# Mutating a minibinder against molybdopterin synthase

The starting design is a 65-residue minibinder that lays its strands against the catalytic subunit of bacterial molybdopterin synthase.

Target: MSMRVDQGPLVTADIIAPLDNDRCGALLVFEGRVRNHNEGRDVLGLEYEVYVPLAVKEGQVIIDEARQRWPVGGIACVHASGKLDIGDIAVVVAVASAHRDAGFAACRYVIDEIKARLPIWKRERYASGETEWVNCQKPVRG

Starting design: EDVILLFRFRLPRGDKEVRVWLYREKGKYTVLALINNKPYYAEVSKKEIIELAQELRRIYKEVFR

The two are predicted to dock like this:
Amino acid sequence: MSMRVDQGPLVTADIIAPLDNDRCGALLVFEGRVRNHNEGRDVLGLEYEVYVPLAVKEGQVIIDEARQRWPVGGIACVHASGKLDIGDIAVVVAVASAHRDAGFAACRYVIDEIKARLPIWKRERYASGETEWVNCQKPVRG
Amino acid sequence: EDVILLFRFRLPRGDKEVRVWLYREKGKYTVLALINNKPYYAEVSKKEIIELAQELRRIYKEVFR
Repeated sequence: MSMRVDQGPLVTADIIAPLDNDRCGALLVFEGRVRNHNEGRDVLGLEYEVYVPLAVKEGQVIIDEARQRWPVGGIACVHASGKLDIGDIAVVVAVASAHRDAGFAACRYVIDEIKARLPIWKRERYASGETEWVNCQKPVRG
Repeated sequence: EDVILLFRFRLPRGDKEVRVWLYREKGKYTVLALINNKPYYAEVSKKEIIELAQELRRIYKEVFR
């Protein structure tokens, strides 16, 4: 029912528990997990950076758009911030729905729009180097 | 007052896209740009906002004429 940003890896069970609704026979869940996909280098994990005030506000706009387009019972979206390891859950989108077609459509819409619209970025940590690069260009927020 | 998004722009170029947010928070206007997945912040003045709006109006007239 809301957009959140939580520090550290997510626990899907805690995110879906408030969506329990005896009128909705379907629960659609998308998990975005940290993967090792860089050739020639072993990725230890990621650090997600988020401009939280805007991410939460715009994430809620996306959820509201989805609820206006599809008749679903509830939507939750949580994105992680900070350091995550391989296999950790970085984003969860969960949709409770009476009908699975609307549930799938809403879930797909929310995750696609979150990735397109929210001020969320990441940097990778590698086994070959100890130094993580950081944003060195933050003249206004500094 | 909470953050207010004024403008969002995206140049879709695969994983090298540029994404820009212009927002107001606590009376200040800020541009956040992601260029090659790196964030850049710049505070902008009201004068710069007005100039941007004027340029967007000119672009609109060109595109829709």

Binder Val3 and Leu5 rest on the target helix carrying Leu54. Binder Trp21 lies between that leucine and target Arg117 to Pro119, while binder Leu32, Leu34 and Pro39 gather around target Trp121.

All structures and outcomes here are computed, not measured. Each design is made from, and compared with, the best so far, called the parent.

## Leu5Trp + Arg19Tyr + Trp21Phe

Problem: Binder Leu5 touches target Leu54 and Glu58, while binder Arg19 and Trp21 hydrogen-bond to the target's backbone. Would these mutations tighten or loosen the grip?

Solution: Loosen it greatly, by prediction. No reliable pose emerges. Phenylalanine cannot make tryptophan's hydrogen bond, one possible cause among several.

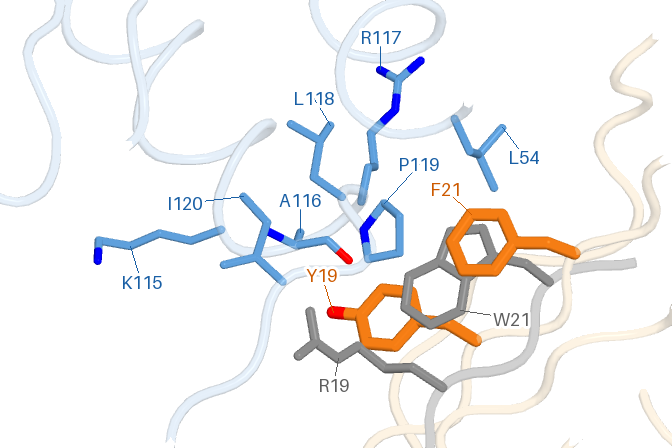
Trp21Phe and Arg19Tyr overlaid on the parent's pose, with old side chains gray, new ones orange, and target residues, including Leu54, Lys115 and Arg117, blue. Dashes in these pictures mark polar contacts in a single prediction; the text goes by what most predictions agree on, which may be fewer bonds.

## Leu32Arg + Lys38Gln

Problem: Binder Leu32 touches target Trp121; binder Lys38 has no steady partner. Does this version improve on the parent?

Solution: No, predicted binding declines sharply. Placement becomes uncertain, perhaps because charged arginine disrupts a hydrophobic cluster.

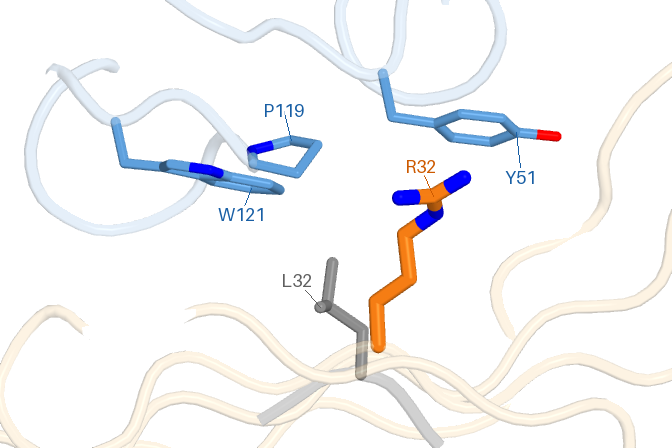
Leu32Arg beside target Tyr51, Pro119 and Trp121.

## Leu5Gly + Glu43Val

Problem: Binder Leu5 meets target Leu54 and Glu58; binder Glu43 makes no lasting contact. Is binding better afterward, or not?

Solution: Not. It is modelled as far worse, without a dependable pose. Glycine removes the packing side chain and may weaken the strand.

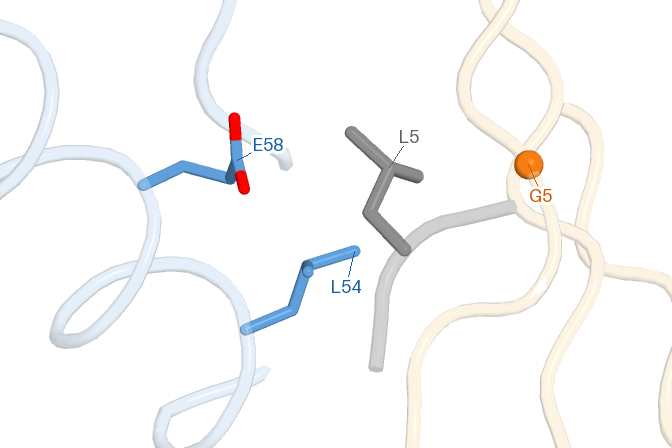
Leu5Gly overlaid on the parent's pose, near target Leu54 and Glu58.

## Leu34Met

Problem: Binder Leu34 rests against target Trp121. Would methionine tighten or loosen the grip?

Solution: Loosen it severely, the prediction says, leaving no convincing pose. Both residues are hydrophobic, so leucine's shorter, branched shape probably matters.

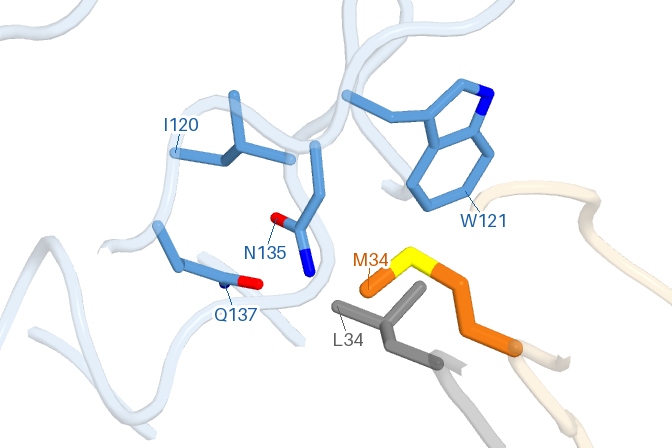
Leu34Met with target Ile120, Trp121, Asn135 and Gln137.

## Glu1Ser + Pro12Lys

Problem: Neither binder residue steadily touches the target. Does replacing them improve binding?

Solution: Yes, predicted binding improves, and both mutations are kept. The pose shifts, and binder Ser1 grazes target Pro53. Binder Asn37 now touches target Val134 and hydrogen-bonds to its backbone, and binder Pro39 reaches target Trp133. Removing proline may let the first strand settle better.

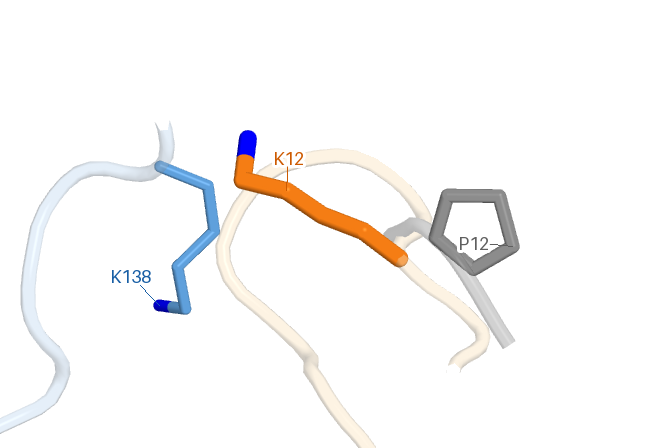
Pro12Lys near target Lys138, with the old binder overlaid on the new pose.

## Arg8Phe + Lys38Val

Problem: Binder Arg8 lies against the likewise positive target Arg117, and binder Lys38 now touches target Trp133. Is binding better after these swaps?

Solution: Better, yes, as modelled, and both carry forward. The pose moves: binder Phe8 keeps the arginine contact, and binder Val38 brushes target Asn135. Binder Arg19 switches a backbone hydrogen bond from target Ile120 to Ala116. Relief of charge repulsion plausibly contributes.

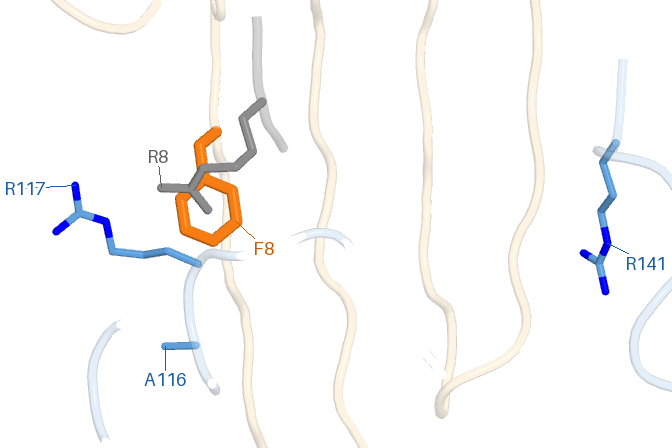
Arg8Phe with target Ala116, Arg117 and Arg141.

## Val3Leu + Phe8Tyr + Val38Ala

Problem: Binder Val3 contacts target Pro53, Leu54 and Lys57; binder Phe8 meets target Arg117; binder Val38 skims target Asn135. Would the grip tighten or loosen?

Solution: Loosen, by prediction. Yet binder Leu3 adds target Tyr51, binder Tyr8 hydrogen-bonds to target Ala116's backbone, and binder Ala38 touches target Trp133. These contacts do not explain the decline.

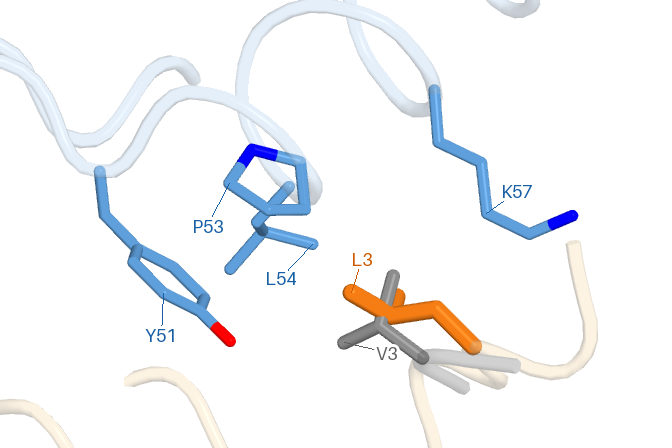
Val3Leu among target Tyr51, Pro53, Leu54 and Lys57.

## Leu32Tyr + Pro39Asp

Problem: Both binder residues press on target Trp121. Does this version bind better than the parent?

Solution: No, computed binding falls steeply, and no trustworthy pose remains. Added bulk or charge may spoil the packing around the tryptophan.

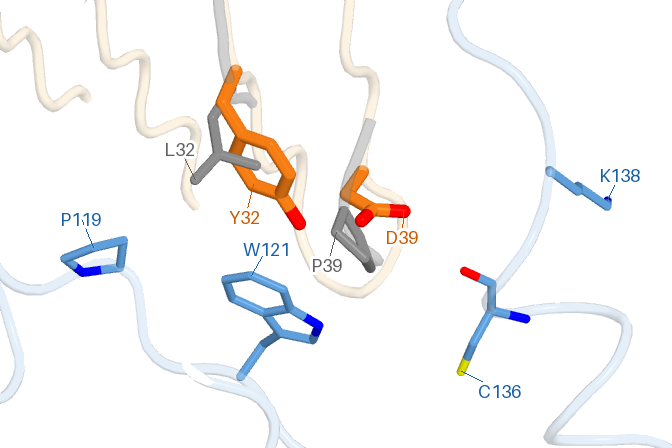
Pro39Asp and Leu32Tyr overlaid on the parent's pose, near target Pro119 and Trp121.

## Leu5Phe + Asn37Asp

Problem: Binder Leu5 touches target Leu54 and Glu58. Binder Asn37 meets target Trp121 and hydrogen-bonds to target Lys122's backbone. Is binding better afterward, or not?

Solution: Not. It is predicted to be much worse, with placement unresolved. Phenylalanine may crowd the helix, and aspartate lacks asparagine's hydrogen-bond donor.

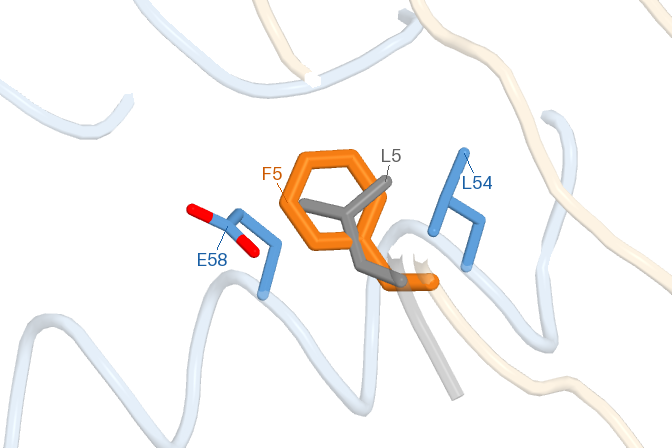
Leu5Phe beside target Leu54 and Glu58.

## Tyr23Glu + Pro39Ser

Problem: Binder Tyr23 covers target Tyr51 and Leu54; binder Pro39 meets target Trp121. Would these mutations tighten or loosen the grip?

Solution: Loosen it drastically, as modelled. No pose is credible, possibly because both replacements sacrifice nonpolar surface.

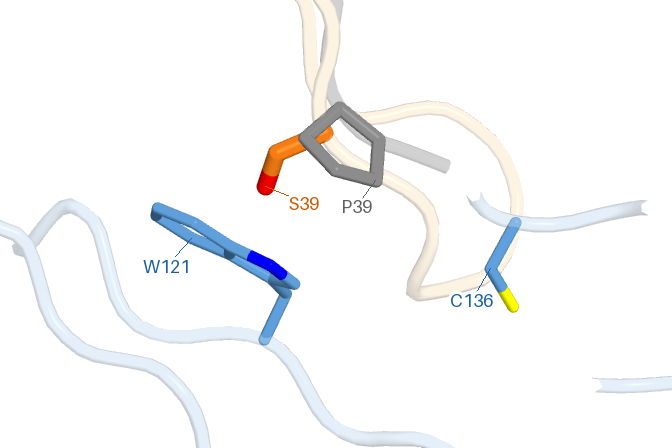
Pro39Ser overlaid on the parent's pose, near target Trp121 and Cys136.

## Ile4Ala + Leu32Gln

Problem: Binder Ile4 grazes target Lys57; binder Leu32 contacts target Trp121. Does this pair improve binding?

Solution: No, predicted binding drops heavily, without a settled pose. Glutamine may be too polar here, though losing isoleucine could also destabilize its strand.

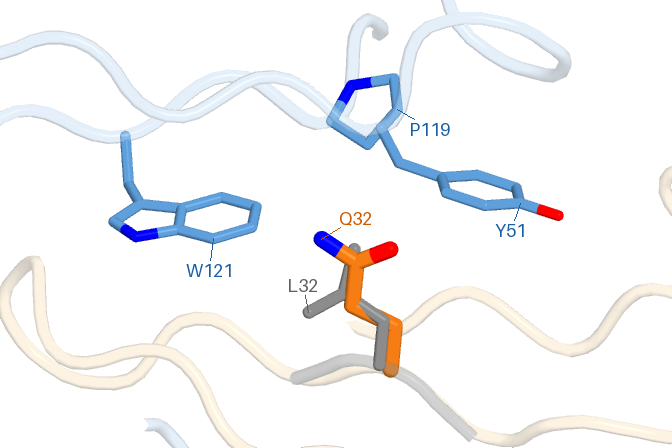
Leu32Gln with target Tyr51, Pro119 and Trp121.

## Tyr23Phe

Problem: Binder Tyr23 sits against target Tyr51 and Leu54. Is binding better without its hydroxyl, or not?

Solution: Better, yes, by prediction, and this becomes the parent. The ring keeps both partners, suggesting that this patch prefers a wholly nonpolar side chain.

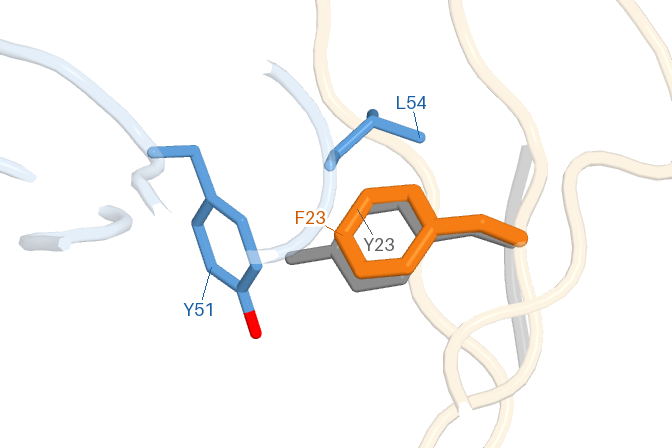
Tyr23Phe against target Tyr51 and Leu54.

## Leu5Ile + Leu32Met + Tyr40Phe

Problem: Binder Leu5 touches target Leu54 and Glu58, binder Leu32 meets target Trp121, and binder Tyr40 lacks steady contact. Would the grip tighten or loosen?

Solution: Loosen, as computed. Binder Ile5 adds target Lys57, binder Met32 adds target Tyr51 and Pro119, and binder Leu34 also reaches that proline. Extra contacts leave the loss unexplained, though leucine's shape may simply fit better.

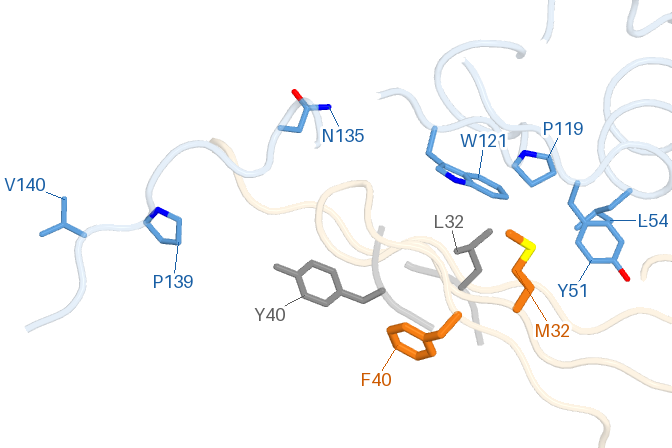
Leu32Met and Tyr40Phe with target Tyr51, Pro119, Trp121 and Val140.

## Ala53Gly

Problem: Binder Ala53 sits in a helix, without stable target contact. Does glycine improve binding?

Solution: No, predicted binding is on a par, and the parent stays. Glycine gains no contact, which probably explains the tie.

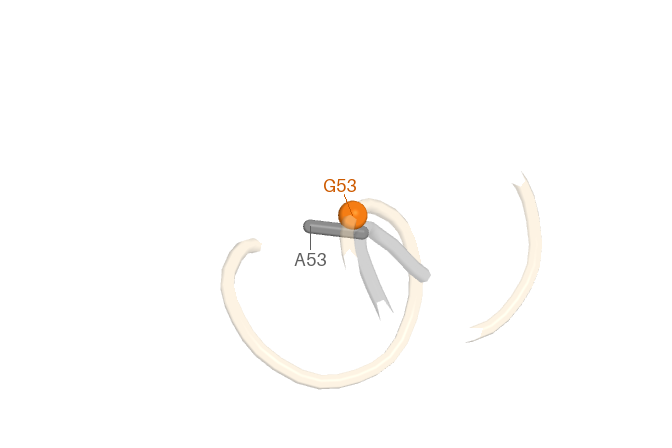
Ala53Gly, with no target residue close enough to draw.

## Arg10Ile + Tyr41Phe

Problem: Binder Arg10 leans on target Ala116; binder Tyr41 has no regular partner. Is binding better afterward, or not?

Solution: Not better; it is modelled as about unchanged, so neither is kept. Binder Phe41 gains target Tyr51 and Trp121, but binder Ile10 only skims the alanine, and binder Arg19 loses its hydrogen bond to target Leu118's backbone. These effects may cancel.

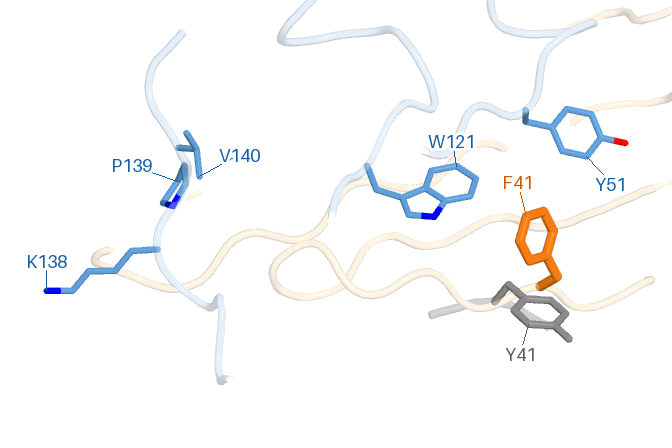
Tyr41Phe with target Tyr51, Trp121 and Lys138 to Val140.

## Arg13Lys + Thr30Lys + Tyr60Lys

Problem: None of these binder residues consistently touches the target. Would lysines tighten or loosen the grip?

Solution: Tighten it, by prediction, and all three are kept. Only binder Lys30 reaches the target, brushing its Tyr51, so contacts offer little explanation.

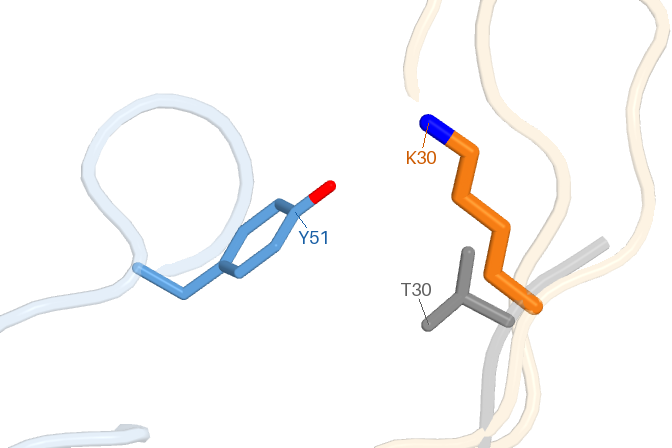
Thr30Lys near target Tyr51, with the old binder overlaid on the new pose.

## What this target wants

The best design carries Glu1Ser + Arg8Phe + Pro12Lys + Arg13Lys + Tyr23Phe + Thr30Lys + Lys38Val + Tyr60Lys. It has a confidently modelled interface and is predicted to bind far better than the start.

Final design: SDVILLFFFRLKKGDKEVRVWLFREKGKYKVLALINNVPYYAEVSKKEIIELAQELRRIKKEVFR

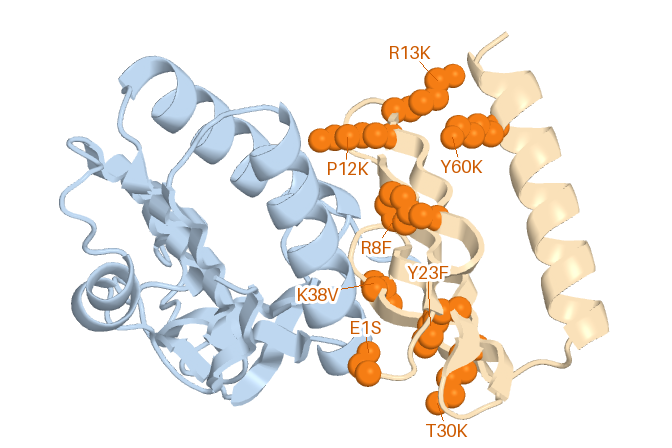
The final complex, target pale blue and binder pale orange, with side chains that differ from the start as orange spheres.

The predictions favor a largely nonpolar face. Binder Val3, Leu5, Trp21 and Phe23 surround target Leu54, with phenylalanine preferred over tyrosine at position 23. Binder Leu32, Leu34 and Pro39 hold target Trp121, and uncharged binder Phe8 meets target Arg117. Hydrogen bonds complete the interface, from binder Arg19, Trp21 and Asn37 to the target's backbone, and between binder Glu25 and target Tyr51.

They disfavor methionine at binder position 34. Every design replacing binder Leu5, Leu32 or Pro39 also fares worse, though always alongside other mutations. Overall, they favor keeping these compact side chains and avoiding charged or polar replacements around target Trp121, and they do not reward extra contacts alone.